# Editing a nanobody against 5-carboxymethyl-2-hydroxymuconate isomerase

The target is 5-carboxymethyl-2-hydroxymuconate isomerase, an enzyme from Pseudomonadota.

Target sequence: MPHLIIEYSGNLTDFDTSGALKALNQAVAASGQVADTLDIKARAVRQDTYFVGEPGEDQTRHGFVHVTLLLLAGRTPQAKLAISQSLMEVLQTLHYPPSLRVQFSVELRDMERETYGKAFRPASA

Its site spans two helical stretches, G19 to A30 and Q85 to T93, and the loop residues D14, D16, L94 and H95.

Starting nanobody: QVQLVESGGGLVQAGGSLRLSCAASGYLGDIRTYGWFRQAPGKEREGVAAMLTFIDFPLYADSVKGRFTISRDKGKNTVYLQMDSLKPEDTATYYCAAKKRGGRGGEYDHWGQGTQVTVSS

In silico complex, binder last:
Amino acid sequence: MPHLIIEYSGNLTDFDTSGALKALNQAVAASGQVADTLDIKARAVRQDTYFVGEPGEDQTRHGFVHVTLLLLAGRTPQAKLAISQSLMEVLQTLHYPPSLRVQFSVELRDMERETYGKAFRPASA
Amino acid sequence: QVQLVESGGGLVQAGGSLRLSCAASGYLGDIRTYGWFRQAPGKEREGVAAMLTFIDFPLYADSVKGRFTISRDKGKNTVYLQMDSLKPEDTATYYCAAKKRGGRGGEYDHWGQGTQVTVSS
């Protein structure tokens, strides 16, 4: 049950969140590690309050994008690393303001299978 | 050794269409992304479209979404940029670029010489 979360610094004013979400979901789907790709749910959250580095660091020169992918436990470290690398490649191909040094990070976290709840409501015709 | 050769540029009236081609040759197995970039006089080079080959997924700059389409022909090792509804502000030199696995973030490793696109009003 993949949950993908993009958190990005608010100074990425033209960040293509729609394109990022689609490309990142495609990378998760293409990994072969998700049986039903409709289970991949992604969202992007702009960080309006943030700080990079130590006090005194010029905040006008820095931005960041952090991606968290939550997966049910049970995949090998090699499979998770491959997913992480694909997500990182997506982030590095997107467009960012040229005046910023942008830091990228990707984190995979295992979710507990025994406590994960799932249900659905069928759509009304 | 990767070589990229662009073609298909030219002069076109506003509202018209052009199709750019980028023929790739050499050792292509490590290529993870193809990109189209453009640079107008007095402006910074900007990304226009990218093809993420490892997941077969296109990306576009906001200024060209809905008007430009990137595609590729794996058999011919060629990447295309279909440019429809062209505007005078699309006037630029267009470059094809490629990024291989394990490169530094954000940097494309191989560049073509560019092809000129001029859109008249």

Numbering is sequential along each chain, with no antibody scheme. All structures and binding outcomes here are computed, and none has been measured. Each candidate is compared with the template, the best design so far. Edits are always in the binder.

## F57L

F57, in CDR2, lies against target K22, A23 and Q26. Is F57L predicted to lose affinity?

Yes, affinity is lost, and the model cannot place this candidate reliably. Leucine may cover the helix less fully than a flat ring.

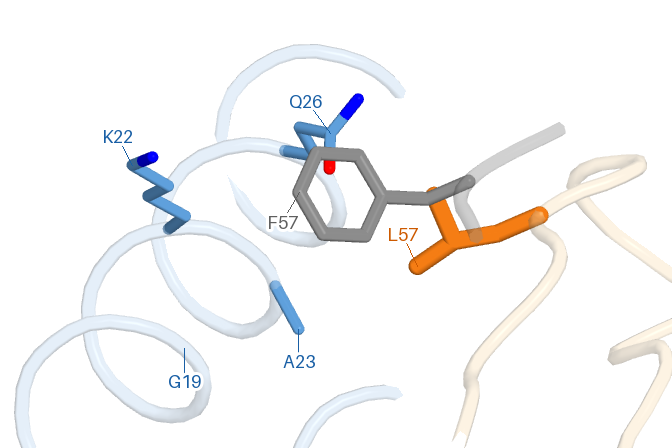
F57L beside target G19, K22, A23 and Q26, with the old side chain gray, the new orange and target residues blue. In every panel, a dashed line is a polar contact in that particular model; the description keeps to bonds found in a majority of the models.

## L52R

L52, in CDR2, rests on target V90 and T93. What is the predicted effect of L52R?

Binding suffers badly, and no dependable pose emerges. A long, charged side chain probably suits this largely nonpolar patch poorly.

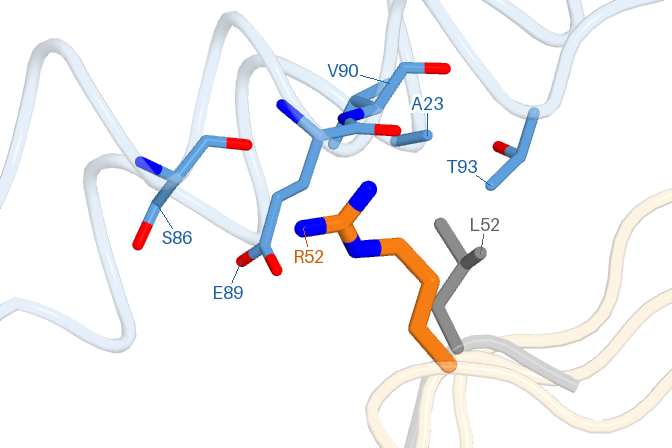
L52R overlaid on the earlier pose, near target E89, V90 and T93.

## F54N

F54, in CDR2, contacts target S86, E89 and V90. Does F54N improve predicted binding?

No, it is a large regression, with an uncertain pose. Small, polar asparagine likely cannot replace the ring's broad packing surface.

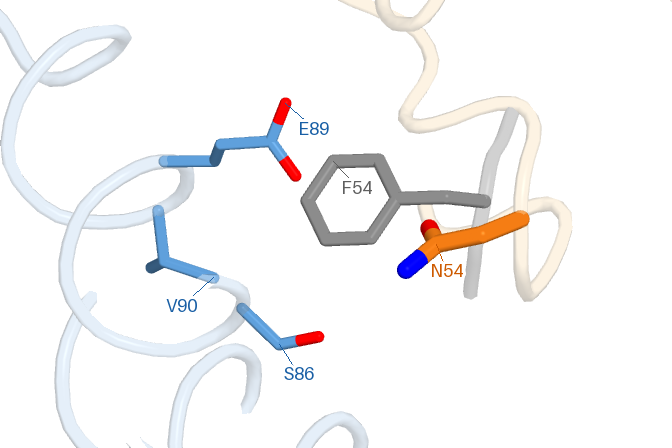
F54N overlaid on the earlier pose, near target S86, E89 and V90.

## R101Y

R101, in CDR3, grazes target E89. In deciding what to keep, should we expect R101Y to bind worse?

No, about the same, so the template stays. Y101 makes no lasting contact. Elsewhere, binder T33 and A61 gain hydrogen bonds to target E89 and H95 while some packing shifts. Position 101 seems peripheral.

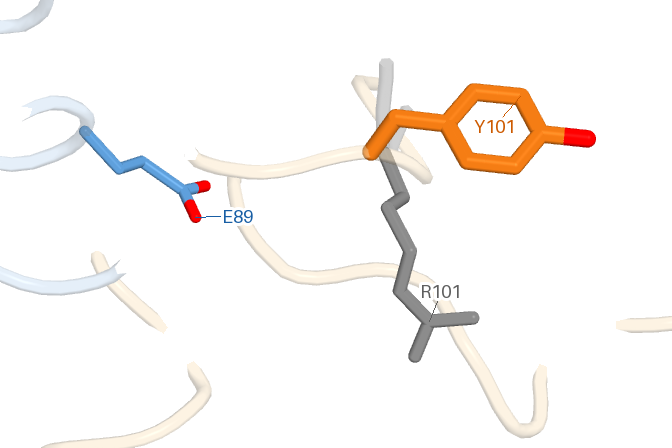
R101Y near target E89.

## I55N

I55, in CDR2, sits against target Q26 and A27. Does I55N lose predicted affinity?

Yes, a great deal, and its placement is unreliable. Asparagine is similar in size, so the likely problem is a polar amide where the helix favors hydrocarbon.

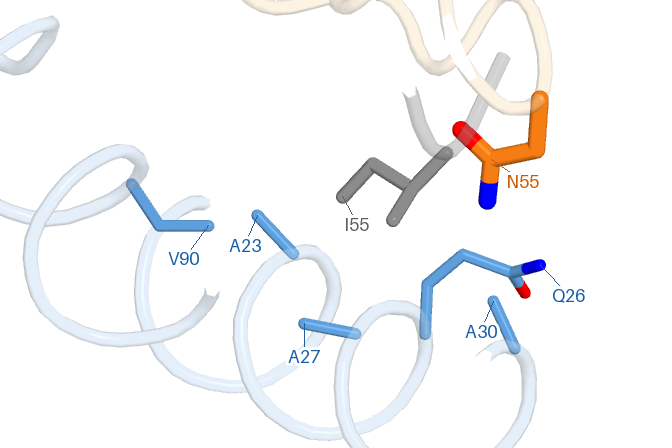
I55N overlaid on the earlier pose, near target A23, Q26 and A27.

## R104F

R104, in CDR3, only brushes target Q92. How does R104F affect modelled binding?

Very unfavorably, leaving no trustworthy pose. So faint a contact does not explain so large a loss.

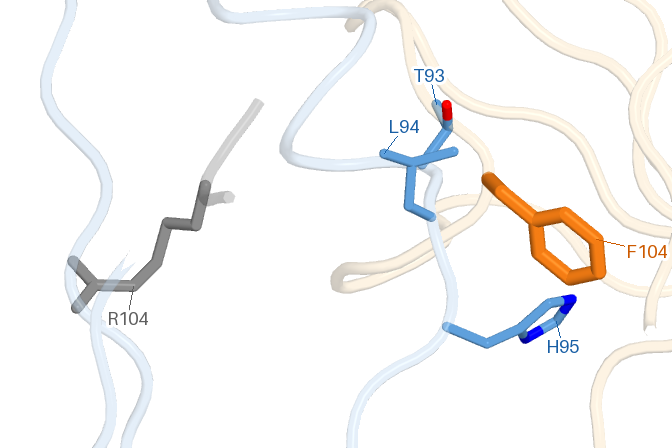
R104F overlaid on the earlier pose, near target T93, L94 and H95.

## K99R and G103A

In CDR3, K99 grazes target Q92, and G103 has no stable contact. Is K99R with G103A a predicted improvement?

Yes, and it becomes the template. R99 hydrogen-bonds to target T93, while A103 stays clear. Binder A61 gains packing and a backbone hydrogen bond with target H95, and binder D62 no longer sits near the like-charged target D16, though some packing is lost. Arginine's reach may help, but neither edit is tested alone.

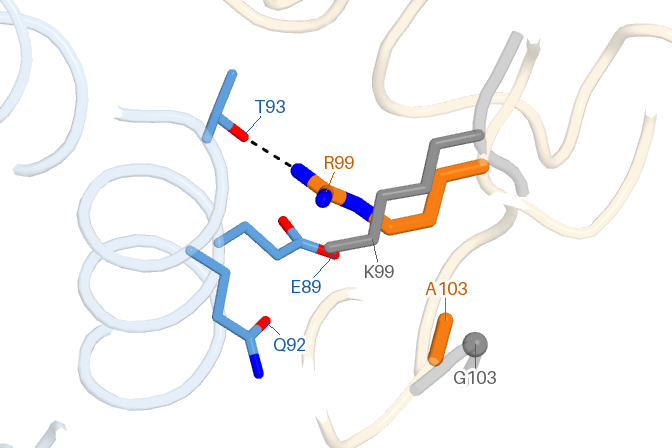
K99R and G103A near target E89, Q92 and T93.

## F54R

F54 now lies on target S86 and E89. Should we expect F54R to bind worse than the template?

Yes, far worse, without a convincing pose. Arginine could in principle pair with E89, but this result and F54N suggest that nonpolar packing matters more here.

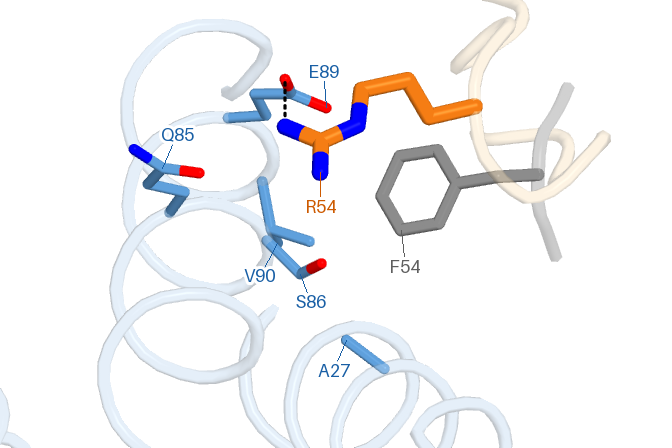
F54R near target A27, S86, E89 and V90.

## D109Q

D109, in CDR3, has no consistent target contact. Is D109Q expected to lose affinity?

Yes, it is. Q109 also stays clear, yet binder A61 loses its hold on target H95, and L59 leaves target T93, despite packing gains elsewhere. The effect is probably indirect, perhaps through loop shape.

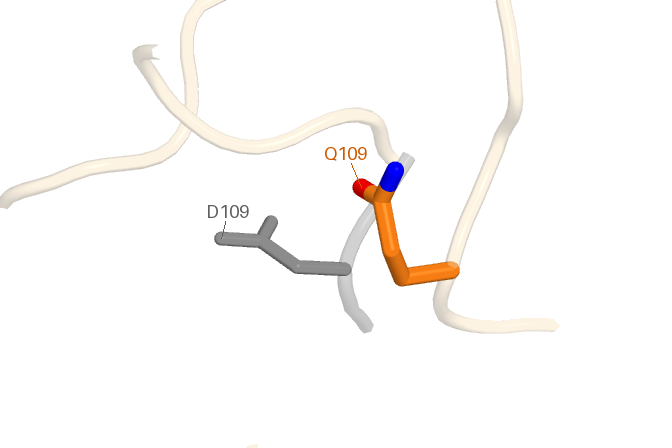
D109Q, with no target residue close enough to draw.

## A103H and G105N

In CDR3, A103 makes no regular contact, and G105 skims target Q92. What do A103H and G105N together do to predicted binding?

Binding suffers. H103 stays clear, while N105 hydrogen-bonds to the backbone of target Q92 and packs against Q92 and Y96. However, the A61–H95 and L59–T93 binder–target contacts vanish, as with D109Q. The new contacts may not repay that loss.

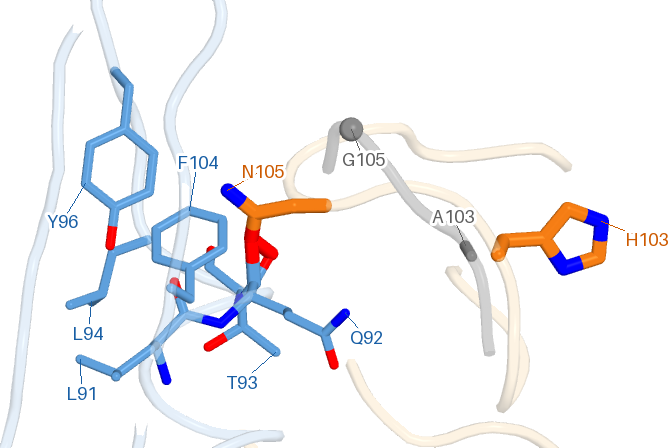
G105N and A103H near target Q92, T93 and Y96, with the old binder overlaid on the new pose.

## T33L

T33, in CDR1, lightly touches target T93. Does T33L represent a predicted improvement?

No, a severe regression, with the pose left in doubt. The light contact explains little, though leucine may crowd its neighbors.

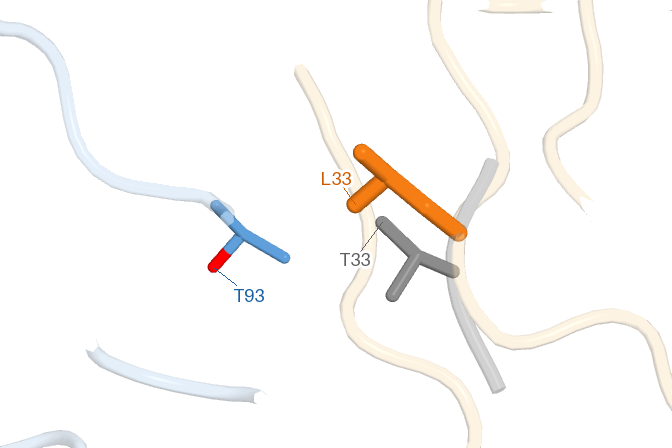
T33L near target T93.

## L52V and Y108K

L52 rests on target V90 and T93, while Y108, in CDR3, grazes T93. Should we expect L52V with Y108K to bind worse?

Yes, much worse, and no reliable pose is found. Valine may fall short of the patch, but the new lysine could also be responsible.

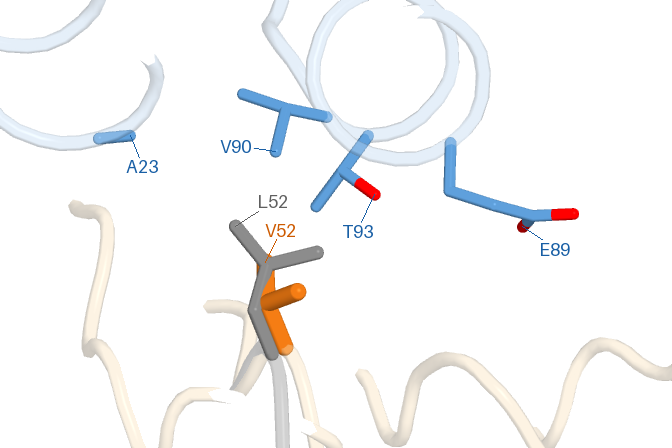
L52V near target A23, E89, V90 and T93.

## L52F

L52F changes the same leucine, lying against target V90 and T93. Does it lose predicted affinity?

Yes, heavily, with no settled placement. Phenylalanine is hydrophobic too, so the variants at 52 together suggest a need for leucine's particular size and shape.

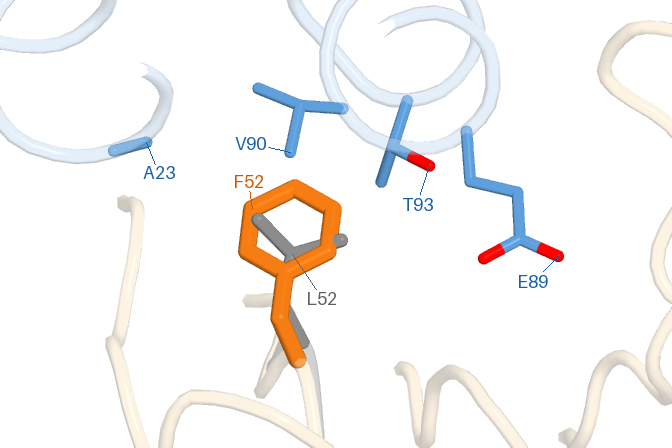
L52F near target A23, E89, V90 and T93.

## F57A and R99K

F57 contacts target K22 and A23, and R99 hydrogen-bonds to target T93. What is the computed effect of F57A with R99K?

It is unfavorable. A57 only skims A23 and Q26, and binder R32 loses packing on target E89. K99 keeps the T93 bond, so losing the ring is the likelier cause, although the edits are not separated.

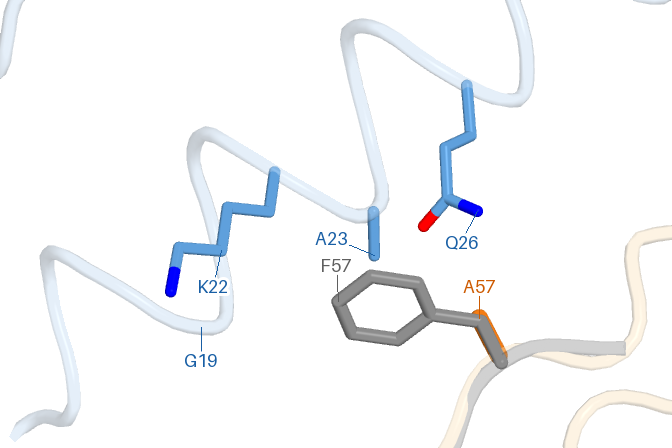
F57A near target G19, K22, A23 and Q26.

## L59V

L59, in CDR2, lies against target T93 and L94. Does L59V improve predicted binding?

Yes, and this candidate becomes the template. V59 keeps both contacts. Binder R99 gains a hydrogen bond to the backbone of target E89, and F54 trades target E89 for A27, while A61 and K65 lose some packing. The shorter side chain may let the binder settle more comfortably.

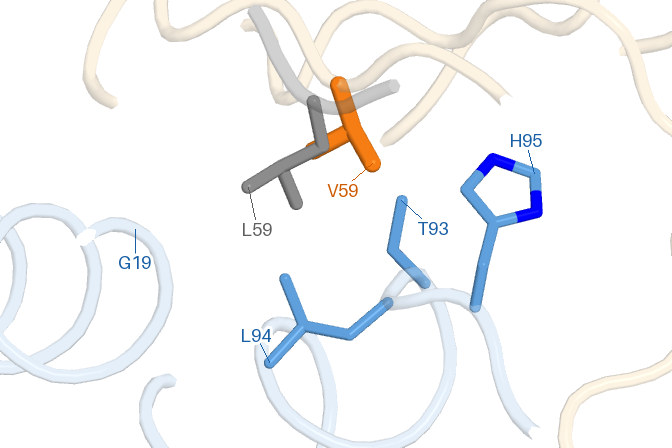
L59V near target G19, T93, L94 and H95.

## F57L with V59 present

In this template, F57 covers target K22, A23 and Q26. Should we expect F57L to bind worse here?

Yes, worse again. L57 packs against only A23. Binder R32 loses its salt bridge to target E89, although other binder residues gain contacts there. The ring's breadth again seems to matter.

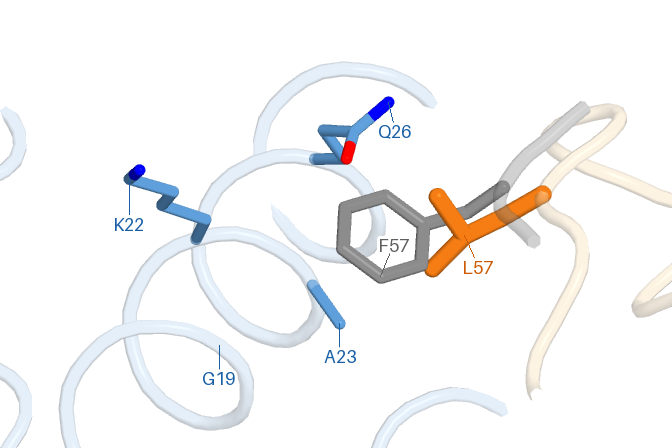
F57L near target G19, K22, A23 and Q26.

## G106A and Y108F

In CDR3, G106 brushes target Q92, and Y108 brushes target T93. Does G106A with Y108F lose predicted affinity?

No, affinity is roughly preserved, and the template stays. A106 still skims Q92, F108 has no lasting contact, and binder R99 loses its bond to the backbone of target E89. These marginal positions seem to tolerate conservative edits.

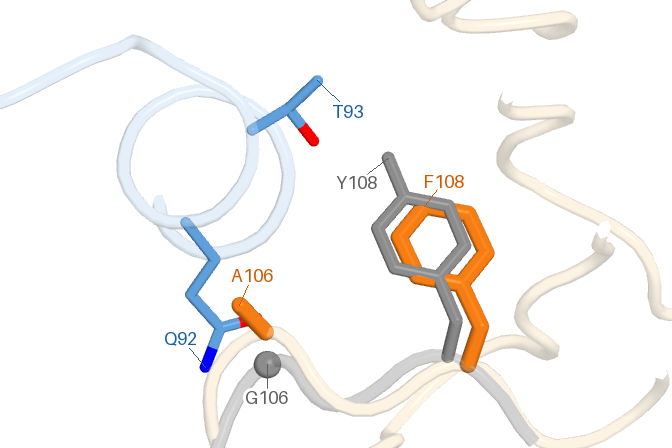
G106A and Y108F near target Q92 and T93.

## The resulting design

The best design carries L59V, K99R and G103A. It is predicted to bind far better than the starting nanobody, and its interface is modelled with confidence.

Final sequence: QVQLVESGGGLVQAGGSLRLSCAASGYLGDIRTYGWFRQAPGKEREGVAAMLTFIDFPVYADSVKGRFTISRDKGKNTVYLQMDSLKPEDTATYYCAARKRGARGGEYDHWGQGTQVTVSS

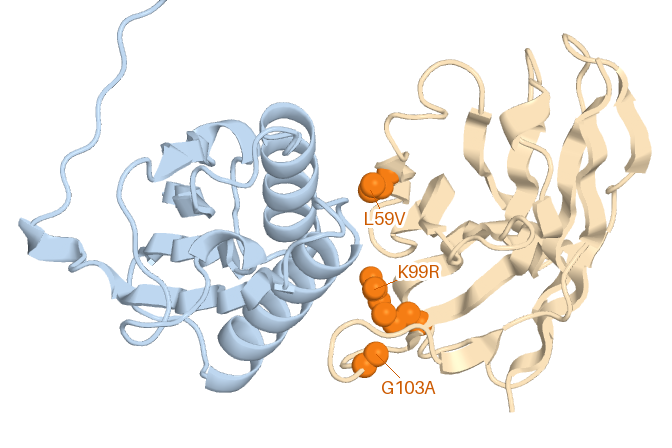
The whole final complex, with the target pale blue, the binder pale orange and side chains that differ from the start as orange spheres.

## What this target wants

The predictions favor a closely fitted, nonpolar CDR2. Leucine at 52 meets target V90 and T93, phenylalanine at 54 meets A27 and S86, and isoleucine at 55 meets A23 and Q26. A broad ring at 57 covers target K22, A23 and Q26, while valine does better than leucine at 59, against T93 and L94.

Polar contacts surround this core. Binder R32 and K65 form salt bridges with target E89 and D16, and the A61 backbone hydrogen-bonds to target H95. Binder R99, introduced together with A103, bonds to target T93 and the E89 backbone.

The predictions argue against polar or charged replacements at 52, 54 and 55, a bulkier residue at 52, and a smaller one at 57. Sparse contact does not make a position free to change: T33L, R104F and D109Q all weaken modelled binding.